A glutamate on a helix, flanked by alanines on one side and more acidic residues on the other, marks this site on the CFEM domain-containing extracellular membrane protein of Pyricularia. That protein is the target, and the binder is a nanobody.

Target sequence: MKTTFFALVGAVFATVALAGKTTSICMSVYNKQLTDSTICTKAGAEYLGNGICCIDSSKAIQKATYESNCDEQSGTVKDTGNACS

Starting nanobody: QVQLVETGGGLVQPGGSLKLSCAASGSISSISILGWYRQAPGKQRELVATMVRRGTTYSEDSVKGRFTISRDNAKNTVYLQMNSLKPEDTAVYYCNAIDVREGGAQYWGQGTQVTVSS

Backbone model:
Amino acid sequence: MKTTFFALVGAVFATVALAGKTTSICMSVYNKQLTDSTICTKAGAEYLGNGICCIDSSKAIQKATYESNCDEQSGTVKDTGNACS
Amino acid sequence: QVQLVETGGGLVQPGGSLKLSCAASGSISSISILGWYRQAPGKQRELVATMVRRGTTYSEDSVKGRFTISRDNAKNTVYLQMNSLKPEDTAVYYCNAIDVREGGAQYWGQGTQVTVSS
Repeated sequence: MKTTFFALVGAVFATVALAGKTTSICMSVYNKQLTDSTICTKAGAEYLGNGICCIDSSKAIQKATYESNCDEQSGTVKDTGNACS
Repeated sequence: QVQLVETGGGLVQPGGSLKLSCAASGSISSISILGWYRQAPGKQRELVATMVRRGTTYSEDSVKGRFTISRDNAKNTVYLQMNSLKPEDTAVYYCNAIDVREGGAQYWGQGTQVTVSS
């Protein structure tokens, strides 16, 4: 009779796999963060406030749209890399 | 208004290569997002690869490393270089353009058939 510790460790690994989203910001040419929430929300991404957008790395169109919205305001996306929701 | 026409589809053996072209009637240098999608029989249309105006590209995992999106702004043309083709790449391929400035207007081509079969 074999009691496996892998089942408990496997459950822990499953919860870690939910961390597919990371934060990004839109930086102006004057090195200031743009805070217009529509840069984020028009891409279908979750806006966390203070100019911070939660980007789902598995959704290429969400990333492309966010970058394009930022570019339209003469900004550049910076992936800040913090895990978000 | 942008009109898109795909060419370059055809029959190719597994492991082969094909380059698709998408000619645009208007300037593509100002288009926010350019992309290639595909639709196999009985399946939903899915993204293959996309490129933003500044040149950043994104590719679907199943084609990453095999397919490359590019553009030539002087020729108003978007390309999809497809290498190491597999039977599961068989689909109608569509060119797509999105202009985030114009209320998110989308433009689609009529598609070009790619068939990968021995």

Numbering runs sequentially along each chain, with no antibody scheme. The glutamate is target Glu67, which faces CDR2, the second of the nanobody's three binding loops. All structures here are computed, and each outcome comes from comparing scores of predicted interfaces, not from measurement.

Problem: What does phenylalanine in place of Tyr58, in CDR2, do to the starting nanobody?

Solution: Predicted binding is weaker. Tyrosine lies against target Ala60, Lys63 and Ala64 and hydrogen-bonds to Glu67. Phenylalanine, which lacks the hydroxyl, keeps only Lys63 and Ala64. The smaller side chain seems to offer nothing in return for what it loses.

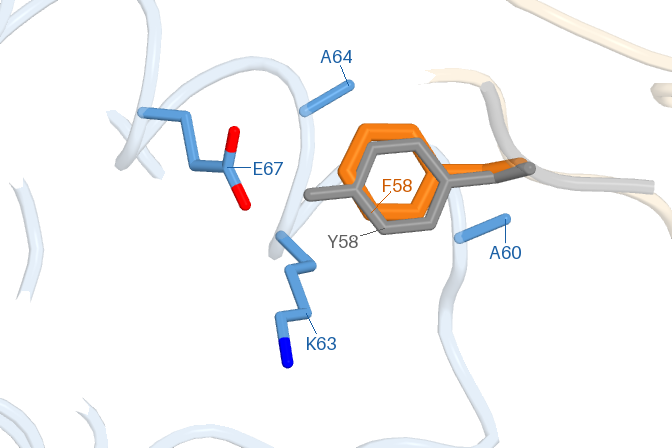
Phenylalanine (orange) in place of Tyr58 (gray), with target Ala60, Lys63, Ala64 and Glu67 in blue. Only one of the repeated predictions is pictured each time, with dashes for its possible hydrogen bonds; some don't hold up in repeat predictions, and the text doesn't count them.

Problem: How does phenylalanine in place of Arg101, in CDR3, fare?

Solution: Predicted affinity is far lower. Arginine rests against target Glu72, whereas the mutant cannot be placed reliably on the target. A positive side chain probably suits that acidic neighbour better than a nonpolar ring does.

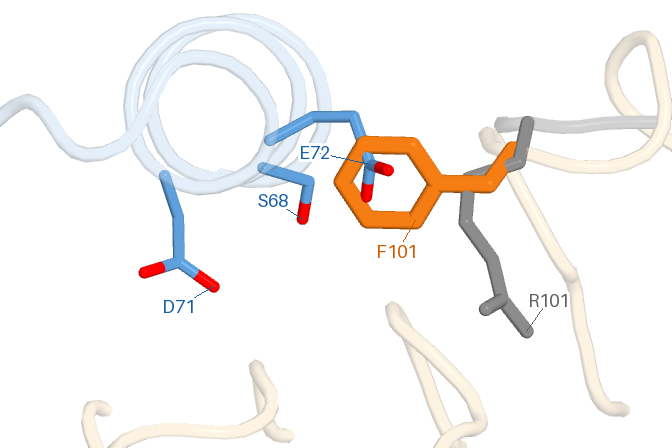
Phenylalanine in place of Arg101, overlaid on the earlier pose beside target Ser68, Asp71 and Glu72.

Problem: What about two CDR2 edits together, aspartate in place of Thr56 and glycine in place of Tyr58?

Solution: The pair is predicted to be very harmful. Both original residues hydrogen-bond to target Glu67, and the mutant has no dependable binding arrangement. Aspartate may repel the glutamate, and glycine removes the ring's packing, but their effects cannot be separated.

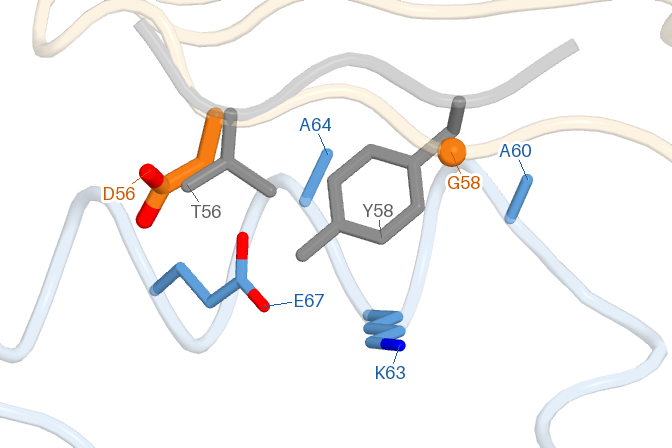
Aspartate in place of Thr56 and glycine in place of Tyr58, with target Ala60, Lys63, Ala64 and Glu67.

Problem: What follows from tyrosine in place of Arg53, in CDR2?

Solution: Predicted binding is much weaker. Arginine forms salt bridges with target Asp71 and Glu72, which a neutral tyrosine cannot do. The mutant's position is uncertain, so lost charge pairing is only a likely explanation.

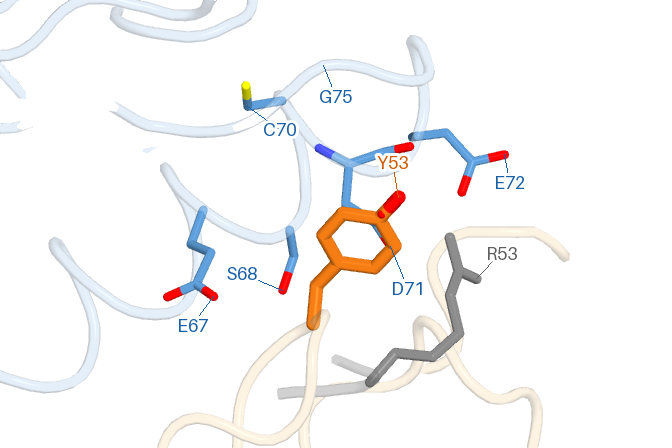
Tyrosine in place of Arg53, overlaid on the earlier pose near target Glu67, Asp71 and Glu72.

Problem: And phenylalanine in place of the neighbouring Arg54?

Solution: This mutant is far inferior by the score. Arginine lies along target Asp71, forms a salt bridge with it, and hydrogen-bonds to Thr76 and the backbone of Gly75. With phenylalanine, no trustworthy complex emerges. A rigid, bulky ring may fit this polar spot poorly.

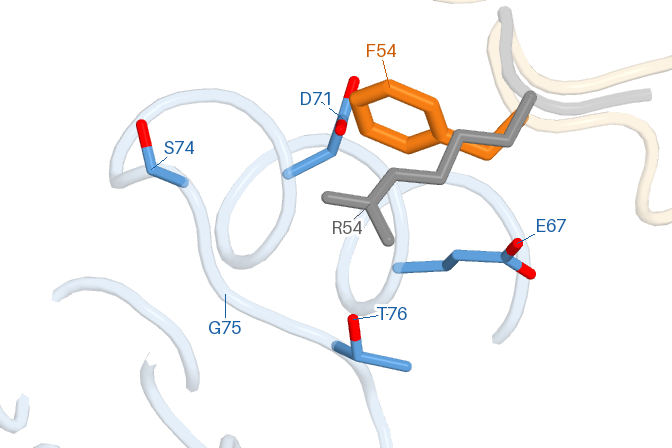
Phenylalanine in place of Arg54, overlaid on the earlier pose with target Asp71, Gly75 and Thr76.

Problem: What happens with lysine in place of Ser32, in CDR1, plus asparagine in place of Arg54?

Solution: Predicted affinity is much lower. The edits alter both the residue that makes a backbone hydrogen bond to target Ser68 and the arginine that reaches target Asp71, Gly75 and Thr76. The new contacts are too uncertain to read, and neither edit can be blamed alone.

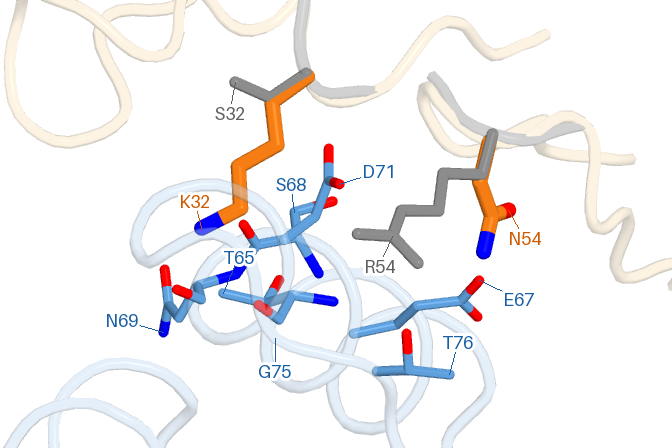
Lysine in place of Ser32 and asparagine in place of Arg54, overlaid on the earlier pose with target Ser68, Asp71 and Thr76.

Problem: How does lysine in place of Thr56 change the design?

Solution: It is predicted to be harmful. Threonine touches and hydrogen-bonds to target Glu67. Lysine makes a salt bridge there instead, while binder Thr50 loses contact with target Ile61. Opposite charges apparently do not make up for the close fit of a short polar side chain.

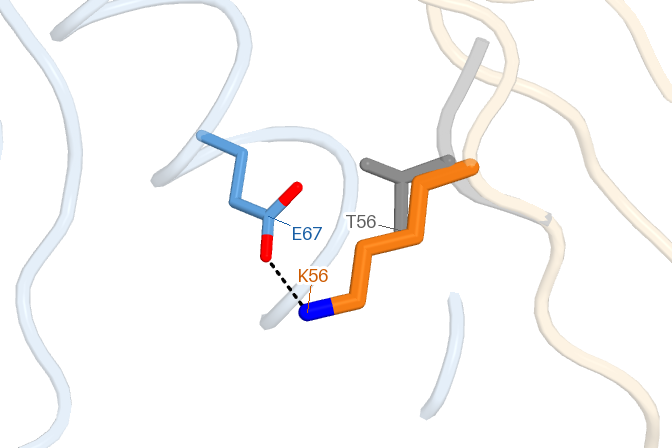
Lysine in place of Thr56, with target Glu67.

Problem: What is the effect of threonine in place of Arg54?

Solution: Predicted binding is weaker. Threonine still touches target Asp71 and adds a hydrogen bond to Glu67, but the salt bridge and the bonds to Gly75 and Thr76 disappear. Those losses may matter in this design, or a branched side chain may sit awkwardly in the loop.

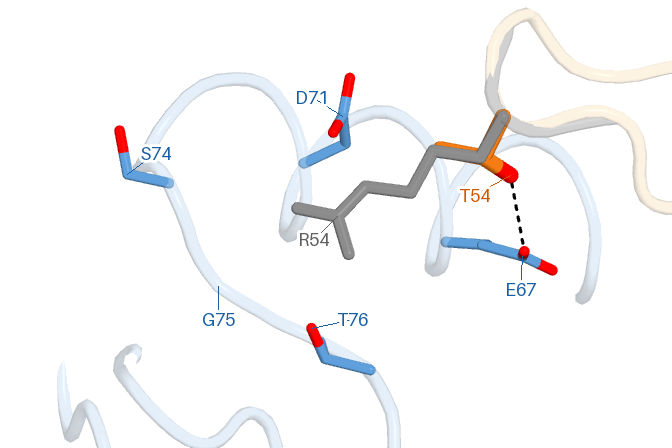
Threonine in place of Arg54, with target Glu67, Asp71, Gly75 and Thr76.

Problem: What comes of serine in place of Arg53?

Solution: Predicted affinity is far lower. Serine cannot reproduce the salt bridges to target Asp71 and Glu72, and the mutant finds no convincing placement. A small neutral residue fares as poorly as the large tyrosine, which suggests that arginine's charge and reach are what count.

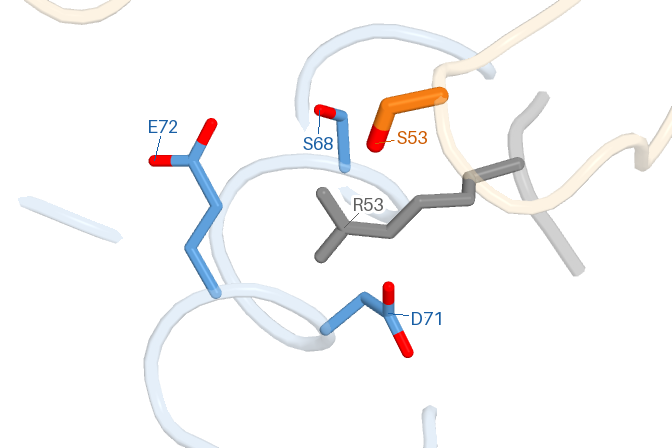
Serine in place of Arg53, with target Ser68, Asp71 and Glu72.

Problem: How does tryptophan in place of Tyr58 fare?

Solution: Predicted binding is stronger, and this mutant replaces the start as the best design so far. Tryptophan rests on target Ala60 alone, giving up tyrosine's contacts with Lys63, Ala64 and Glu67, and binder Thr50 leaves target Ile61. The broader ring may cover the surface better, but the contacts do not explain the gain.

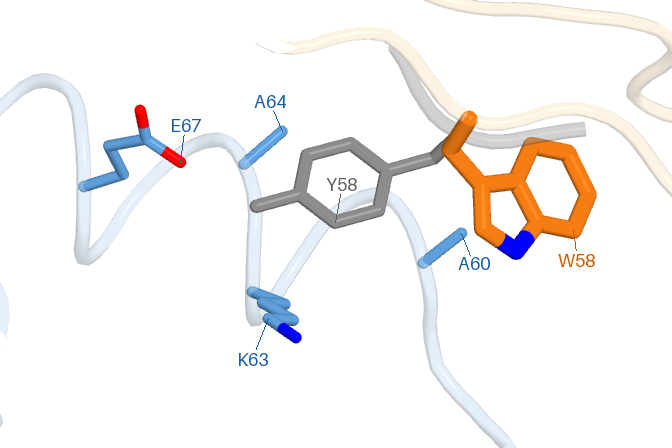
Tryptophan in place of Tyr58, with target Ala60, Lys63, Ala64 and Glu67.

Problem: With Trp58 carried forward, what does proline in place of Ser32 do?

Solution: The edit is predicted to be very harmful. The backbone hydrogen bond to target Ser68 is gone, and proline only grazes Ser68 and Glu72. Binder Ile33 gains contact with Ser68, but target Glu67 loses its packing with binder Val52 and its hydrogen bond to binder Thr56. Proline restricts the backbone and has no amide hydrogen, so it may shift how the loops sit.

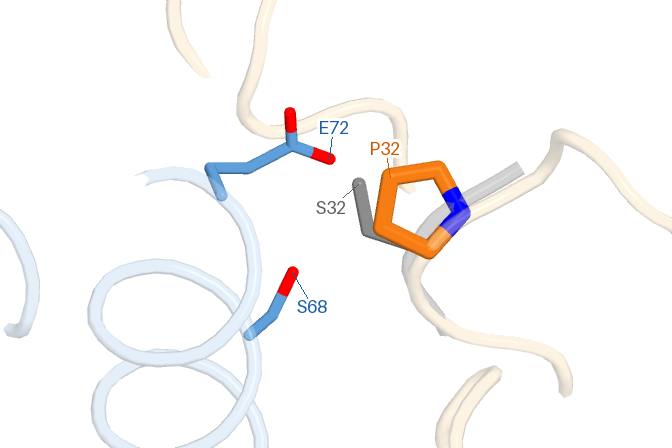
Proline in place of Ser32, with target Ser68 and Glu72.

Problem: What about threonine in place of Val52, in CDR2?

Solution: Predicted affinity is higher, making this the best design so far. Threonine keeps valine's packing against target Ala64 and Glu67 and adds a hydrogen bond to Glu67. The two side chains have nearly the same shape, so the gain probably comes from giving the carboxylate a hydroxyl partner without disturbing the fit.

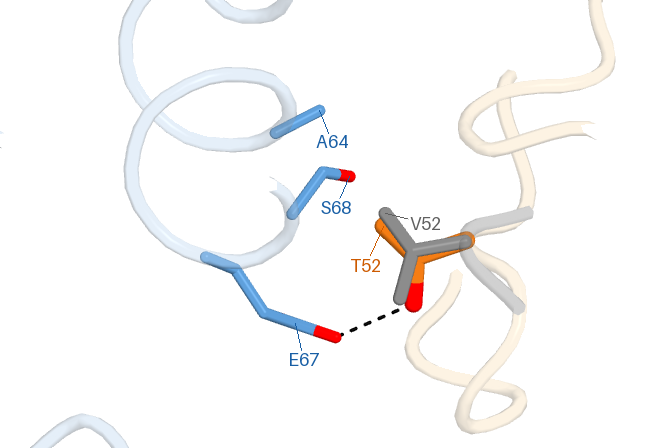
Threonine in place of Val52, with target Ala64, Glu67 and Ser68.

Problem: In the design with Thr52 and Trp58, what follows from asparagine in place of Thr52 and, in CDR3, arginine in place of Val100?

Solution: By the score, the mutant is far inferior. Threonine fits against target Ala64 and Glu67, and valine against Ser68, but their replacements yield no reliable complex. Either larger side chain could crowd the helix, and the pair does not reveal which is responsible.

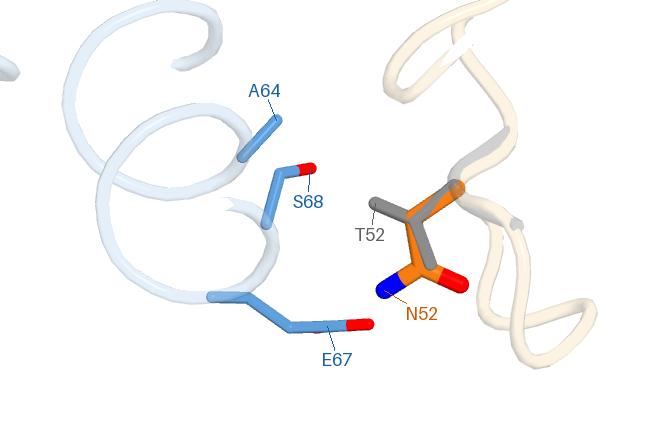
Asparagine in place of Thr52, overlaid on the earlier pose with target Ala64, Glu67 and Ser68.

Problem: What happens with glycine in place of Ser32?

Solution: Predicted binding is much weaker. The backbone hydrogen bond to target Ser68 survives, so the contacts leave the drop unexplained. One possibility is that glycine makes CDR1 too flexible.

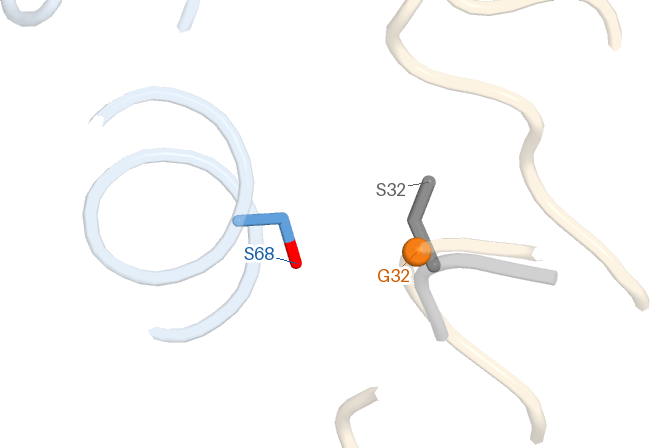
Glycine in place of Ser32, with target Ser68.

Problem: How does phenylalanine in place of Trp58 compare?

Solution: Predicted affinity is lower. Both rings lie against target Ala60, so the partner is unchanged. Phenylalanine now trails both tyrosine and tryptophan, suggesting that this position prefers a larger aromatic side chain or one with a polar group.

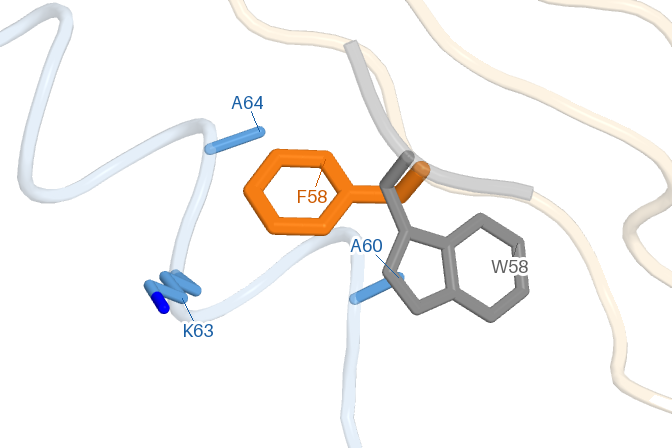
Phenylalanine in place of Trp58, with target Ala60, Lys63 and Ala64.

Problem: What do asparagine in place of Gly103 and tyrosine in place of Gly104 do together in CDR3?

Solution: They are predicted to be helpful, and both join the best design so far. Neither glycine has a lasting contact with the target, nor does the new asparagine. The tyrosine settles against target Lys42, Thr65 and Asn69 and hydrogen-bonds to Asn69, while binder Val100 gains contact with target Glu72. The wider interface plausibly explains the gain, though neither edit is tested alone.

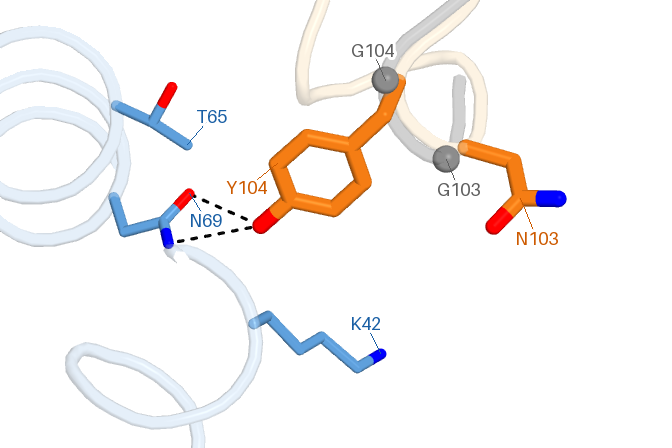
Asparagine in place of Gly103 and tyrosine in place of Gly104, with target Lys42, Thr65 and Asn69.

Problem: With that CDR3 retained, what is the effect of glutamine in place of Arg54?

Solution: Predicted affinity is about the same, and arginine stays. Glutamine loses the salt bridge to target Asp71 and the bond to Thr76, but it touches Glu67 and Asp71 and hydrogen-bonds to Asp71 and the Gly75 backbone. A positive charge here appears dispensable in this design.

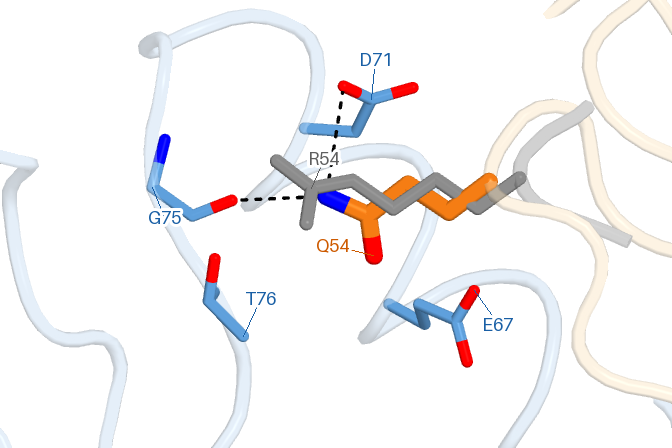
Glutamine in place of Arg54, with target Glu67, Asp71, Gly75 and Thr76.

Problem: What comes of histidine in place of Ser32?

Solution: Predicted binding is essentially unchanged, so serine is kept. Histidine trades the backbone hydrogen bond to target Ser68 for packing against it and a hydrogen bond to Glu72. Binder Val100 loses contact with both of those residues, and the gains and losses may cancel.

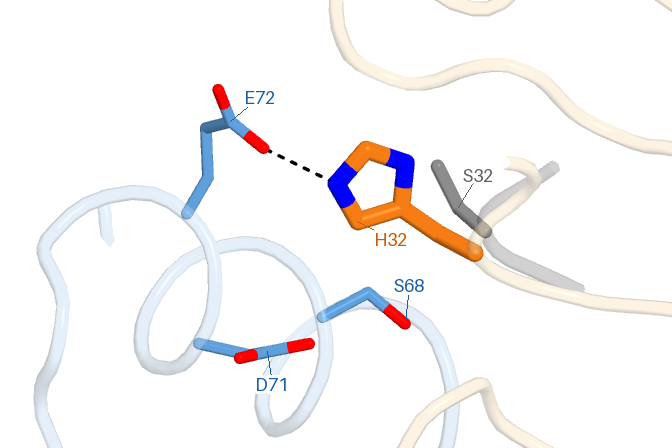
Histidine in place of Ser32, with target Ser68, Asp71 and Glu72.

Problem: How does alanine in place of Arg54 fare?

Solution: It is predicted to be harmless but no improvement, and is not adopted. Alanine only brushes target Glu67, with none of arginine's bonds to Asp71, Gly75 or Thr76. Those bonds therefore seem to add little here. The earlier losses with phenylalanine and threonine may reflect their shapes, or a greater reliance on Arg54 in the starting design.

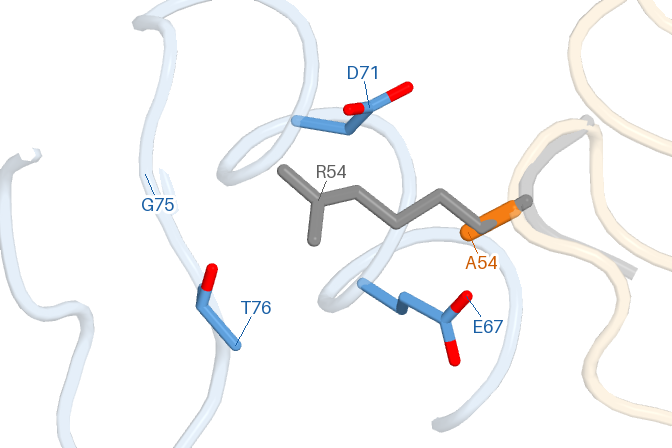
Alanine in place of Arg54, with target Glu67, Asp71, Gly75 and Thr76.

The best design overall has threonine in place of Val52, tryptophan in place of Tyr58, asparagine in place of Gly103 and tyrosine in place of Gly104. It is far superior to the start by the score, and its interface is predicted with confidence.

Final nanobody: QVQLVETGGGLVQPGGSLKLSCAASGSISSISILGWYRQAPGKQRELVATMTRRGTTWSEDSVKGRFTISRDNAKNTVYLQMNSLKPEDTAVYYCNAIDVRENYAQYWGQGTQVTVSS

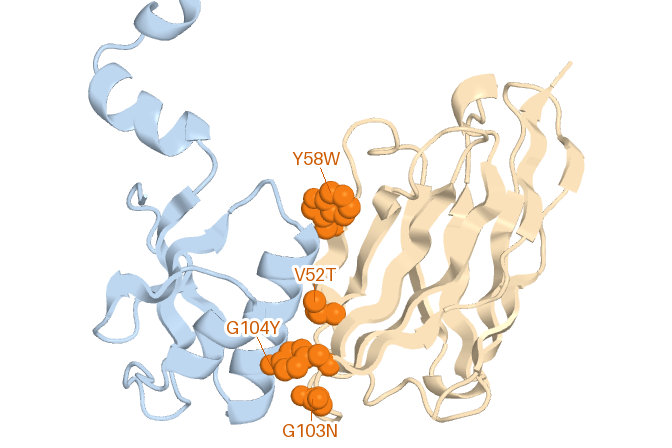
The whole final complex, with the target pale blue, the binder pale orange and side chains that differ from the start as orange spheres.

The predictions favor a binder that meets the target's acidic helix with well-placed polar and positive groups. Short hydroxyl side chains at binder positions 52 and 56 serve target Glu67. Arginine is favored at binder position 53, paired with target Asp71, and at 101, beside target Glu72. Large aromatics are favored around this centre: binder Trp58 on target Ala60, and binder Tyr104, introduced together with Asn103, on target Lys42, Thr65 and Asn69. The binder's Ile33, Leu47 and Val100 supply further nonpolar packing.

Binder position 32 accepts serine or histidine, and position 54 accepts arginine, glutamine or alanine, at least once the other edits are present. In the binder, the predictions argue against proline or glycine at 32, tyrosine or serine at 53, threonine at 54, lysine at 56, and phenylalanine at 54, 58 or 101.